The target is the addiction module toxin RelE from Bacteroidota.

Target sequence: MNYNVIATHRFEKEIKRLVKKYPSLKTEFSLLIHQLKQSPKKGINIGNNCYKIRLAIASKGKGKSGGARVISYLYNSNETVYLLTVYDKNEKSGLKPNELKEMIENLVLD

Starting binder: MTYEELAKIVEEEIKPQGEDAKVYLFMYDEIERKYKAGEEVSEQELRDLHDGIMMFIRIFIEE

Predicted starting complex, target first:
């Protein structure tokens, strides 16, 4: 049984912006969606059933730490992974704890 | 959803994207191979590809 993957409006706006800046992310994102349907716990567990997932950015040369980060929320009751936010590590170092909880609370869960 | 419904969306919306949609084209090629060979294509296989391409269309295809 594969999980559903749903992107939030915030995530969609963010990924559109990053793909314009880093076109290689379009393929990386498409692959991620496929992987998450089969492996919903992909990434590092950061609490609150959320995971932090690294996406490579091919245009960032050798020696750069970073790439993009995707924050997911795993909702087992509905077998769904929600994509909450995506950011460039060079632009943002991470999330604050209440920021994560706020994004979860803004989801419309069935 | 049926194979024929999925195939129409792929031909019209996804194949024109070329390399940008190669992940979905690879998935579609295997489904098409199975269908044309008379092998069983599960509802889950069709739904997984359909979900992925609809998200791709919504996010990246301007119209």

All structures and outcomes here are computed predictions, not measurements, and real binding may differ.

## Candidate 1

The substitutions p.Val23Tyr and p.Phe60Met altered binder helices 2 and 3. Val23 had rested on target Ser30, and Phe60 on target Val19, Lys26 and Phe29. Predicted affinity fell sharply from the starting design. No reliable complex emerged, so crowding at position 23 could not be separated from loss of the ring at 60.

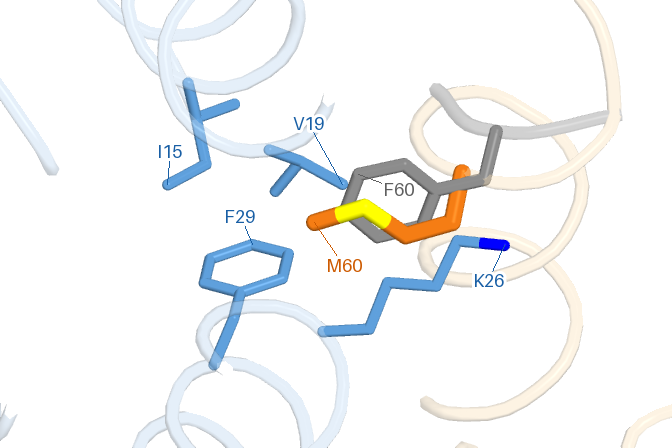
The p.Phe60Met site, with the old side chain gray, the new one orange, and target Ile15, Val19, Lys26 and Phe29 blue. These views use one predicted model apiece and draw its polar contacts as dashes; the text follows the consensus of the predictions, so the two can differ.

## Candidate 2

Next came p.Gln44Ser, p.Ile59Leu and p.Glu63Asp. In helix 3, Gln44 had grazed target Asn2, while Ile59 lay against target Glu12, Ile15, Lys16 and Phe29; terminal Glu63 had no lasting partner. Predicted binding was essentially unchanged, and the starting design stayed. Leu59 kept the same neighbours, suggesting that a similar aliphatic side chain could serve. Ser44 made no stable contact, and Asp63 only brushed target Lys16.

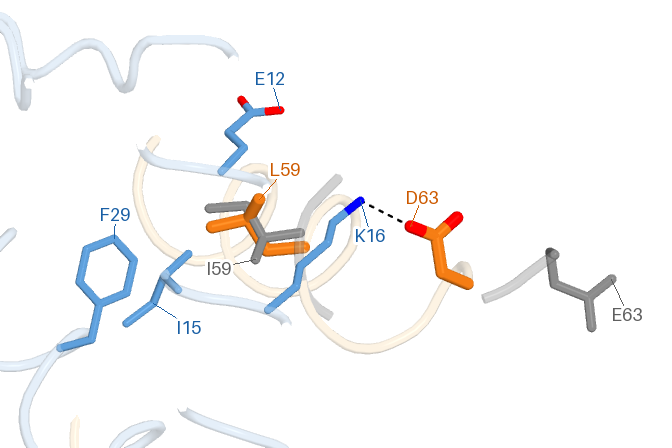
The p.Ile59Leu and p.Glu63Asp sites with target Glu12, Ile15, Lys16 and Phe29.

## Candidate 3

In helix 3, p.Gly52Ile and p.Met54Gln replaced residues without consistent target contacts. Predicted binding improved, making this the best design so far. Ile52 settled against target Ile33 and Lys37, while Gln54 remained unengaged. Added hydrophobic packing is the likelier explanation, though neither substitution was tried alone. The binder also shifted: its Phe26 reached target His34, and its Asp48 traded a hydrogen bond to target Asn2 and a salt bridge to Lys37 for a hydrogen bond to Asn4.

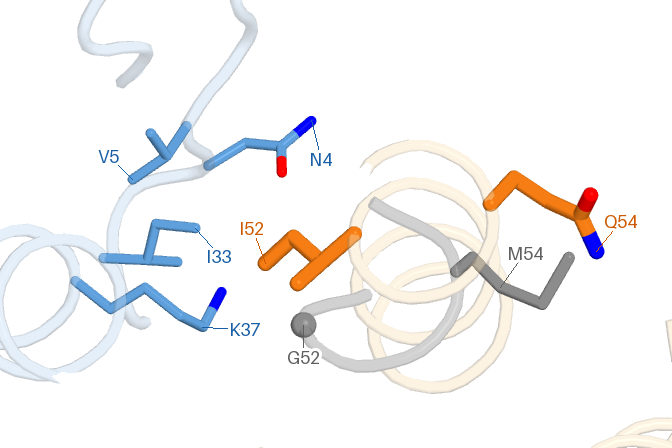
The p.Gly52Ile and p.Met54Gln sites with target Asn4, Val5, Ile33 and Lys37.

## Candidate 4

This candidate combined p.Val23Ile, p.Met55Asp and p.Glu62Asp. Val23 had touched target Ser30 and Leu31, helix 3's Met55 had covered target Ala7, Phe29 and Ile33, and loop residue Glu62 had skimmed target Lys16. The predicted loss was large. The binder could not be placed reliably, plausibly because aspartate brought a charge to a hydrophobic patch.

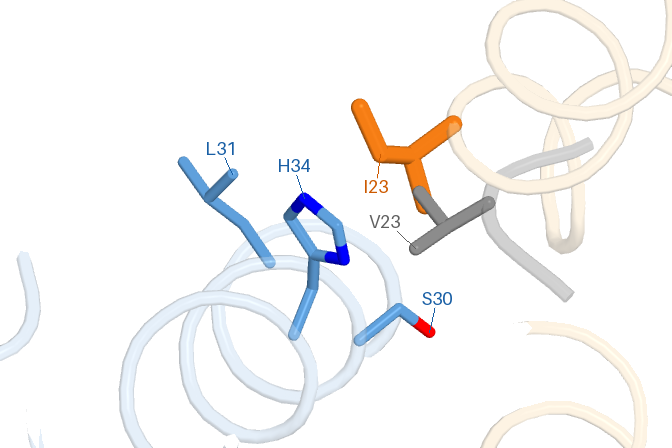
The p.Val23Ile site with target Ser30, Leu31 and His34.

## Candidate 5

Helix 3 received p.Asp48Asn, p.His50Lys and p.Ile59Leu. Asp48 had hydrogen-bonded to target Asn4, His50 had no regular partner, and Ile59 lay on target Glu12, Ile15, Lys16 and Phe29. Predicted binding was weaker. Asn48 still touched Asn4 but without the hydrogen bond, Lys50 stayed unengaged, and Leu59 lost Ile15 and Phe29. Binder Arg58 also lost a backbone hydrogen bond to target Lys16. Since leucine was tolerated in candidate 2, the combination or the shifted pose may have mattered.

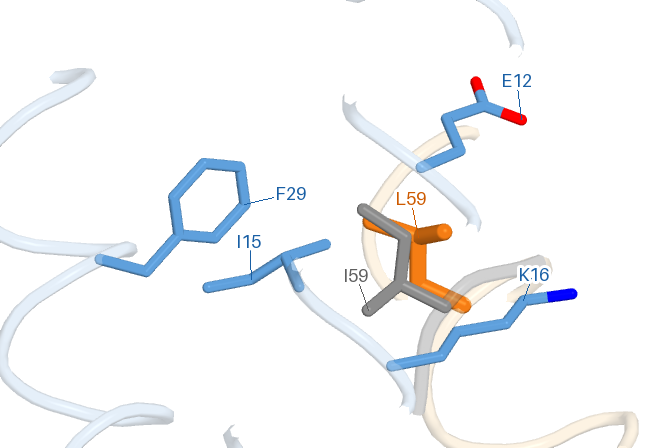
The p.Ile59Leu site with target Glu12, Ile15, Lys16 and Phe29.

## Candidate 6

Alone, p.Met27Tyr replaced a helix 2 residue lying against target His34 and Lys37. Predicted affinity fell. Tyr27 hydrogen-bonded to His34 but left Lys37, and binder Arg58 again lost its backbone bond to target Lys16. Flexible methionine may follow this surface better than a rigid ring.

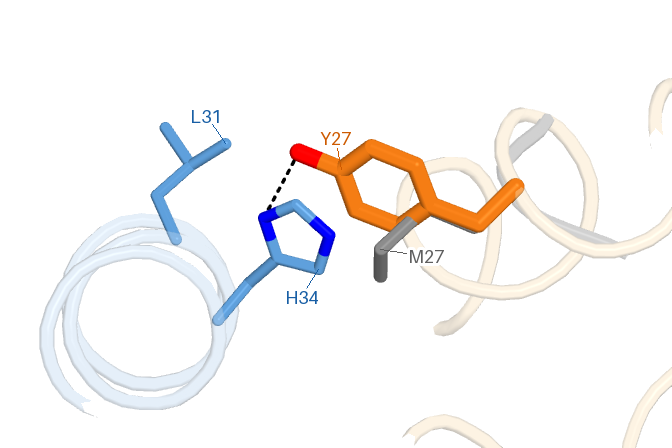
The p.Met27Tyr site with target Leu31 and His34, the old binder overlaid on the new pose.

## Candidate 7

The substitution p.Ile59Phe enlarged the side chain facing target Glu12, Ile15, Lys16 and Phe29. Predicted binding was greatly reduced. The ring kept those neighbours and added target Ala7, so local contacts do not explain the result. Farther away, binder Phe26 left target His34, and binder Asp48 switched from target Asn4 to Lys37, hinting that this design had to readjust to fit the ring.

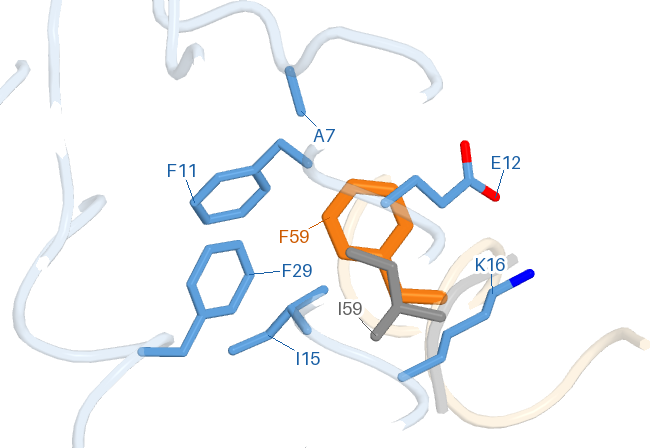
The p.Ile59Phe site with target Ala7, Phe11, Glu12, Ile15, Lys16 and Phe29.

## Candidate 8

In a binder loop, p.Glu40Pro replaced a residue with no persistent target contact. Predicted affinity held about level, and the substitution was not kept. Proline was likewise away from the interface, probably explaining its small effect.

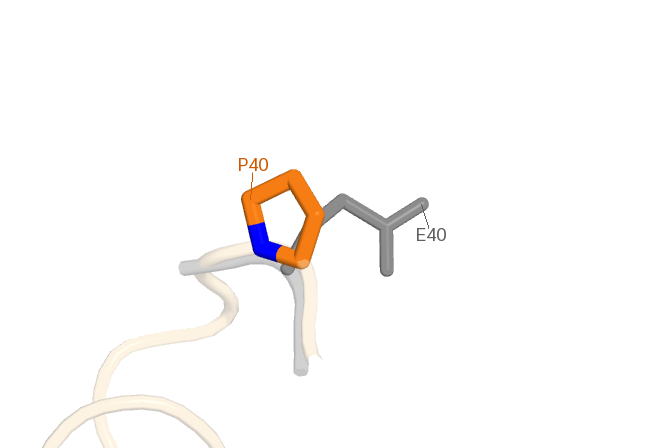
The p.Glu40Pro site, with no target residue near enough to draw.

## Candidate 9

Here p.Met27Tyr and p.Ile59Phe were paired, replacing the methionine on target His34 and Lys37 and the isoleucine on target Glu12, Ile15, Lys16 and Phe29. A large predicted loss followed, with no dependable binding arrangement. Each substitution had been unfavourable alone in this background, and neither appeared to compensate for the other.

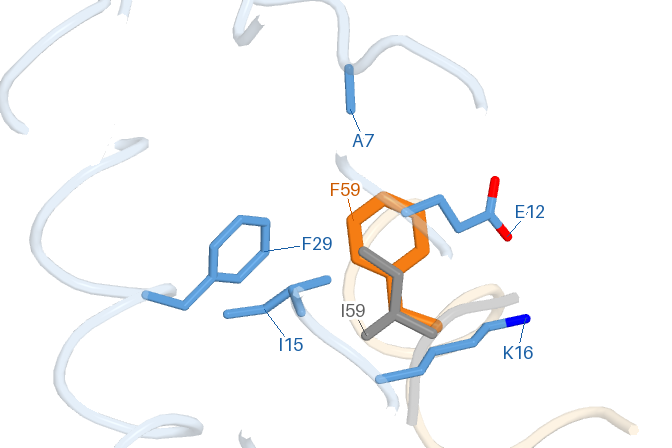
The p.Ile59Phe site with target Ala7, Glu12, Ile15, Lys16 and Phe29.

## Candidate 10

With p.Met55Asn, only the residue covering target Ala7, Phe29 and Ile33 changed. Predicted affinity fell steeply, and the binder's placement became uncertain. A short polar amide probably cannot replace methionine on these nonpolar residues. Loss of hydrophobic bulk might therefore have hurt candidate 4 even without the added charge.

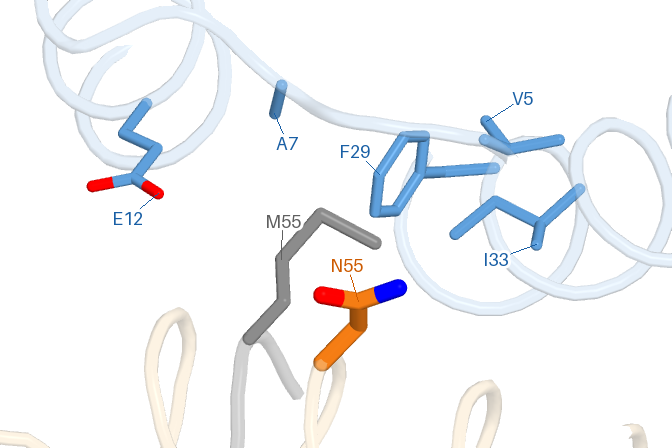
The p.Met55Asn site with target Val5, Ala7, Glu12, Phe29 and Ile33.

## Candidate 11

This candidate carried p.Tyr24Leu, p.Leu49Ala and p.Glu63Gln. Tyr24 in helix 2 had hydrogen-bonded to target Ser30, Leu49 in helix 3 lacked a stable target partner, and Glu63 by now formed a salt bridge with target Lys20. Predicted binding was stronger, and all three were carried forward with candidate 3's substitutions.

Leu24 only brushed Ser30, Ala49 stayed unengaged, and Gln63 grazed target Lys16, none of which explains the gain. The binder may have seated differently: its Lys22 reached target Thr27, its Asp48 returned from target Asn4 to Asn2, and its Phe26 left target His34.

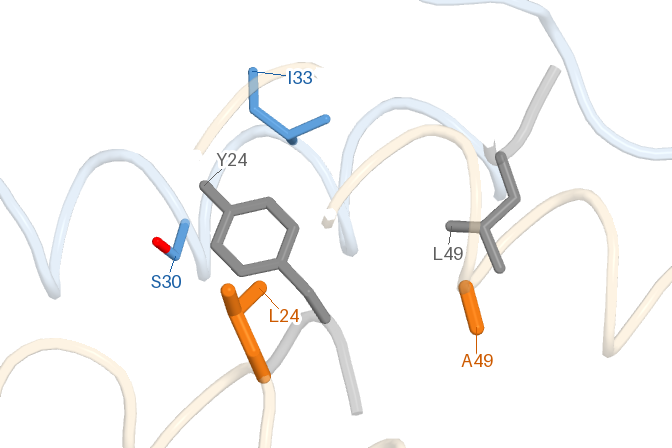
The p.Tyr24Leu and p.Leu49Ala sites with target Ser30 and Ile33.

## Candidate 12

Helix 3 took p.Met55Leu, p.Phe56His and p.Phe60Glu. Met55 had contacted target Val5, Phe29 and Ile33; Phe56, target Lys26; and Phe60, target Ile15, Val19, Lys26 and Phe29. Predicted binding was far weaker, and no credible complex formed. A carboxylate in Phe60's largely nonpolar site is a likely cause, although the other substitutions may have contributed.

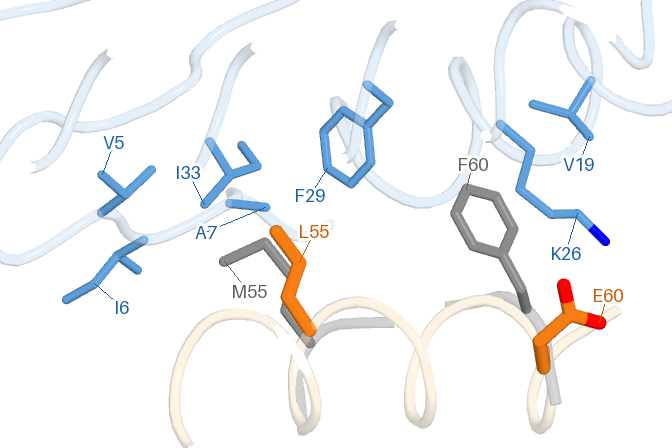
The p.Met55Leu and p.Phe60Glu sites overlaid on the earlier pose, with target Val5, Val19, Lys26, Phe29 and Ile33.

## Candidate 13

The substitution p.Ile59Phe was now made in candidate 11, where Ile59 still met target Glu12, Ile15, Lys16 and Phe29. Predicted affinity rose, giving a new best design so far. Phe59 left Lys16, kept the other partners, and reached target Ala7 and Phe11, while binder Met55 lost target Val5. The aromatic contact with Phe11 had been absent in candidate 7. Candidate 11's substitutions may have positioned helix 3 so that the same ring could sit deeper.

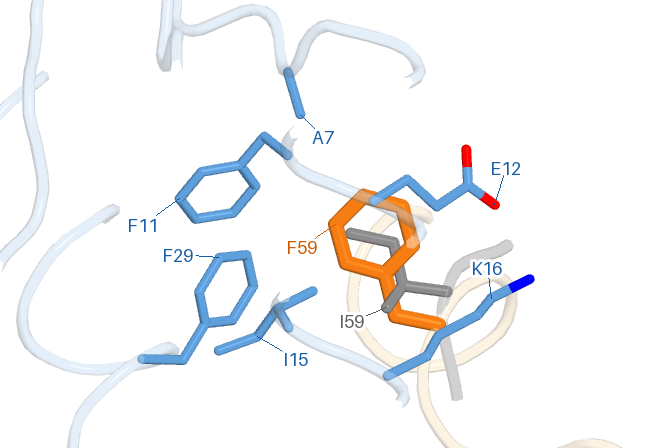
The p.Ile59Phe site with target Ala7, Phe11, Glu12, Ile15, Lys16 and Phe29.

## Candidate 14

The pair p.Asp20Glu and p.Phe60Asp changed helix 2's salt-bridge partner for target Lys26 and the ring on target Ile15, Val19, Lys26 and Phe29. The result was a heavy predicted loss, without a trustworthy pose. Position 20 kept its charge, so suspicion falls mainly on replacing a large hydrophobic group with a small acid at 60.

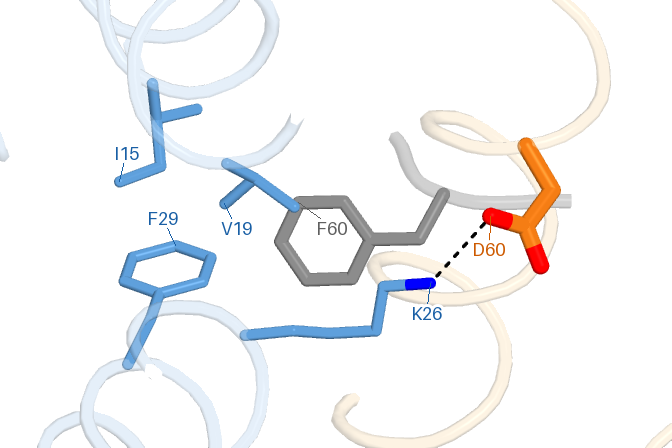
The p.Phe60Asp site with target Ile15, Val19, Lys26 and Phe29.

## Candidate 15

Both p.Val23His and p.Phe60Trp added bulk. Val23 had sat against target Thr27, Ser30 and Leu31, and Phe60 against target Ile15, Val19, Lys26 and Phe29. Predicted binding was much reduced. His23 gained a hydrogen bond to Ser30 but lost Leu31, while Trp60 exchanged Phe29 for target Lys16. Binder Lys22 also left target Thr27. The larger rings may have spoiled close hydrophobic packing, despite new contacts elsewhere.

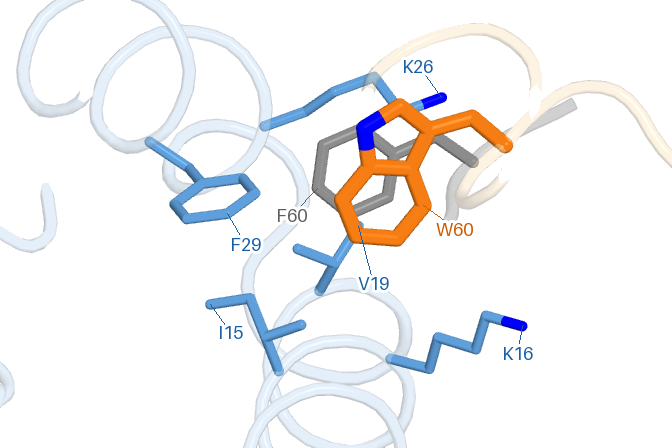
The p.Phe60Trp site with target Ile15, Lys16, Val19, Lys26 and Phe29.

## Candidate 16

This candidate joined p.Val23Ile, p.Asp48His and p.Phe60Arg. Val23 had touched target Thr27, Ser30 and Leu31, Asp48 had bonded with target Asn2 and Lys37, and Phe60 had covered target Ile15, Val19, Lys26 and Phe29. Predicted affinity fell markedly, leaving no reliable contacts to interpret. Arginine probably suited a hydrophobic site beside a lysine poorly, and removing Asp48's charge may have added to the cost.

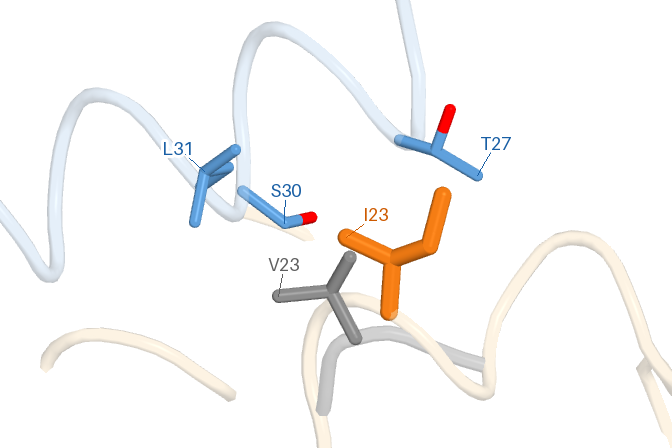
The p.Val23Ile site overlaid on the earlier pose, with target Thr27, Ser30 and Leu31.

## What the predictions favoured

Candidate 13 was best overall, with a confidently modelled interface and far stronger predicted binding than the start. It carried p.Tyr24Leu, p.Leu49Ala, p.Gly52Ile, p.Met54Gln, p.Ile59Phe and p.Glu63Gln.

Final binder: MTYEELAKIVEEEIKPQGEDAKVLLFMYDEIERKYKAGEEVSEQELRDAHDIIQMFIRFFIEQ

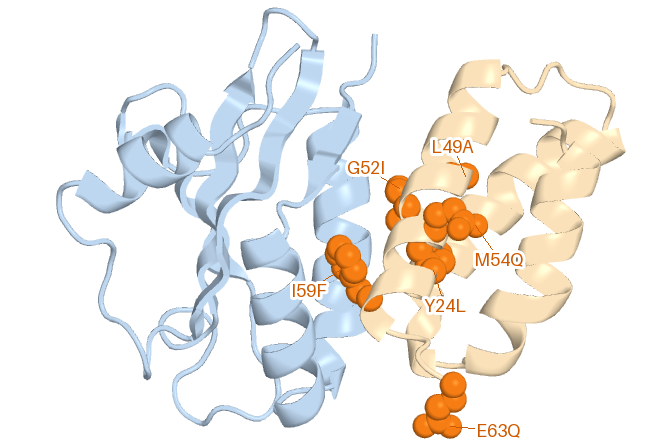
The final complex, with the target pale blue, the binder pale orange, and side chains differing from the start as orange spheres.

The predictions favoured a hydrophobic face on binder helix 3: Ile52 against target Ile33, His34 and Lys37; Met55 over target Phe29 and Ile33; Phe59 reaching target Ala7 and Phe11; and Phe60 against target Ile15, Val19 and Phe29. Phenylalanine at 59 helped only once candidate 11's substitutions were present. On helix 2, the modest nonpolar side chains of Val23, Leu24 and Met27 lined the target helix from Thr27 to His34.

Complementary charges bordered this core, with binder Asp20 meeting target Lys26, Asp48 and Asp51 meeting target Lys37, and Arg58 meeting target Glu12, though none was tested alone.

The clearest things to avoid were a short polar residue at binder position 55 and tyrosine at 27. Every candidate replacing Val23 or Phe60 also fared much worse, always alongside other substitutions, so the predictions favour keeping both and, in particular, keeping charge out of the hydrophobic patch around target Phe29.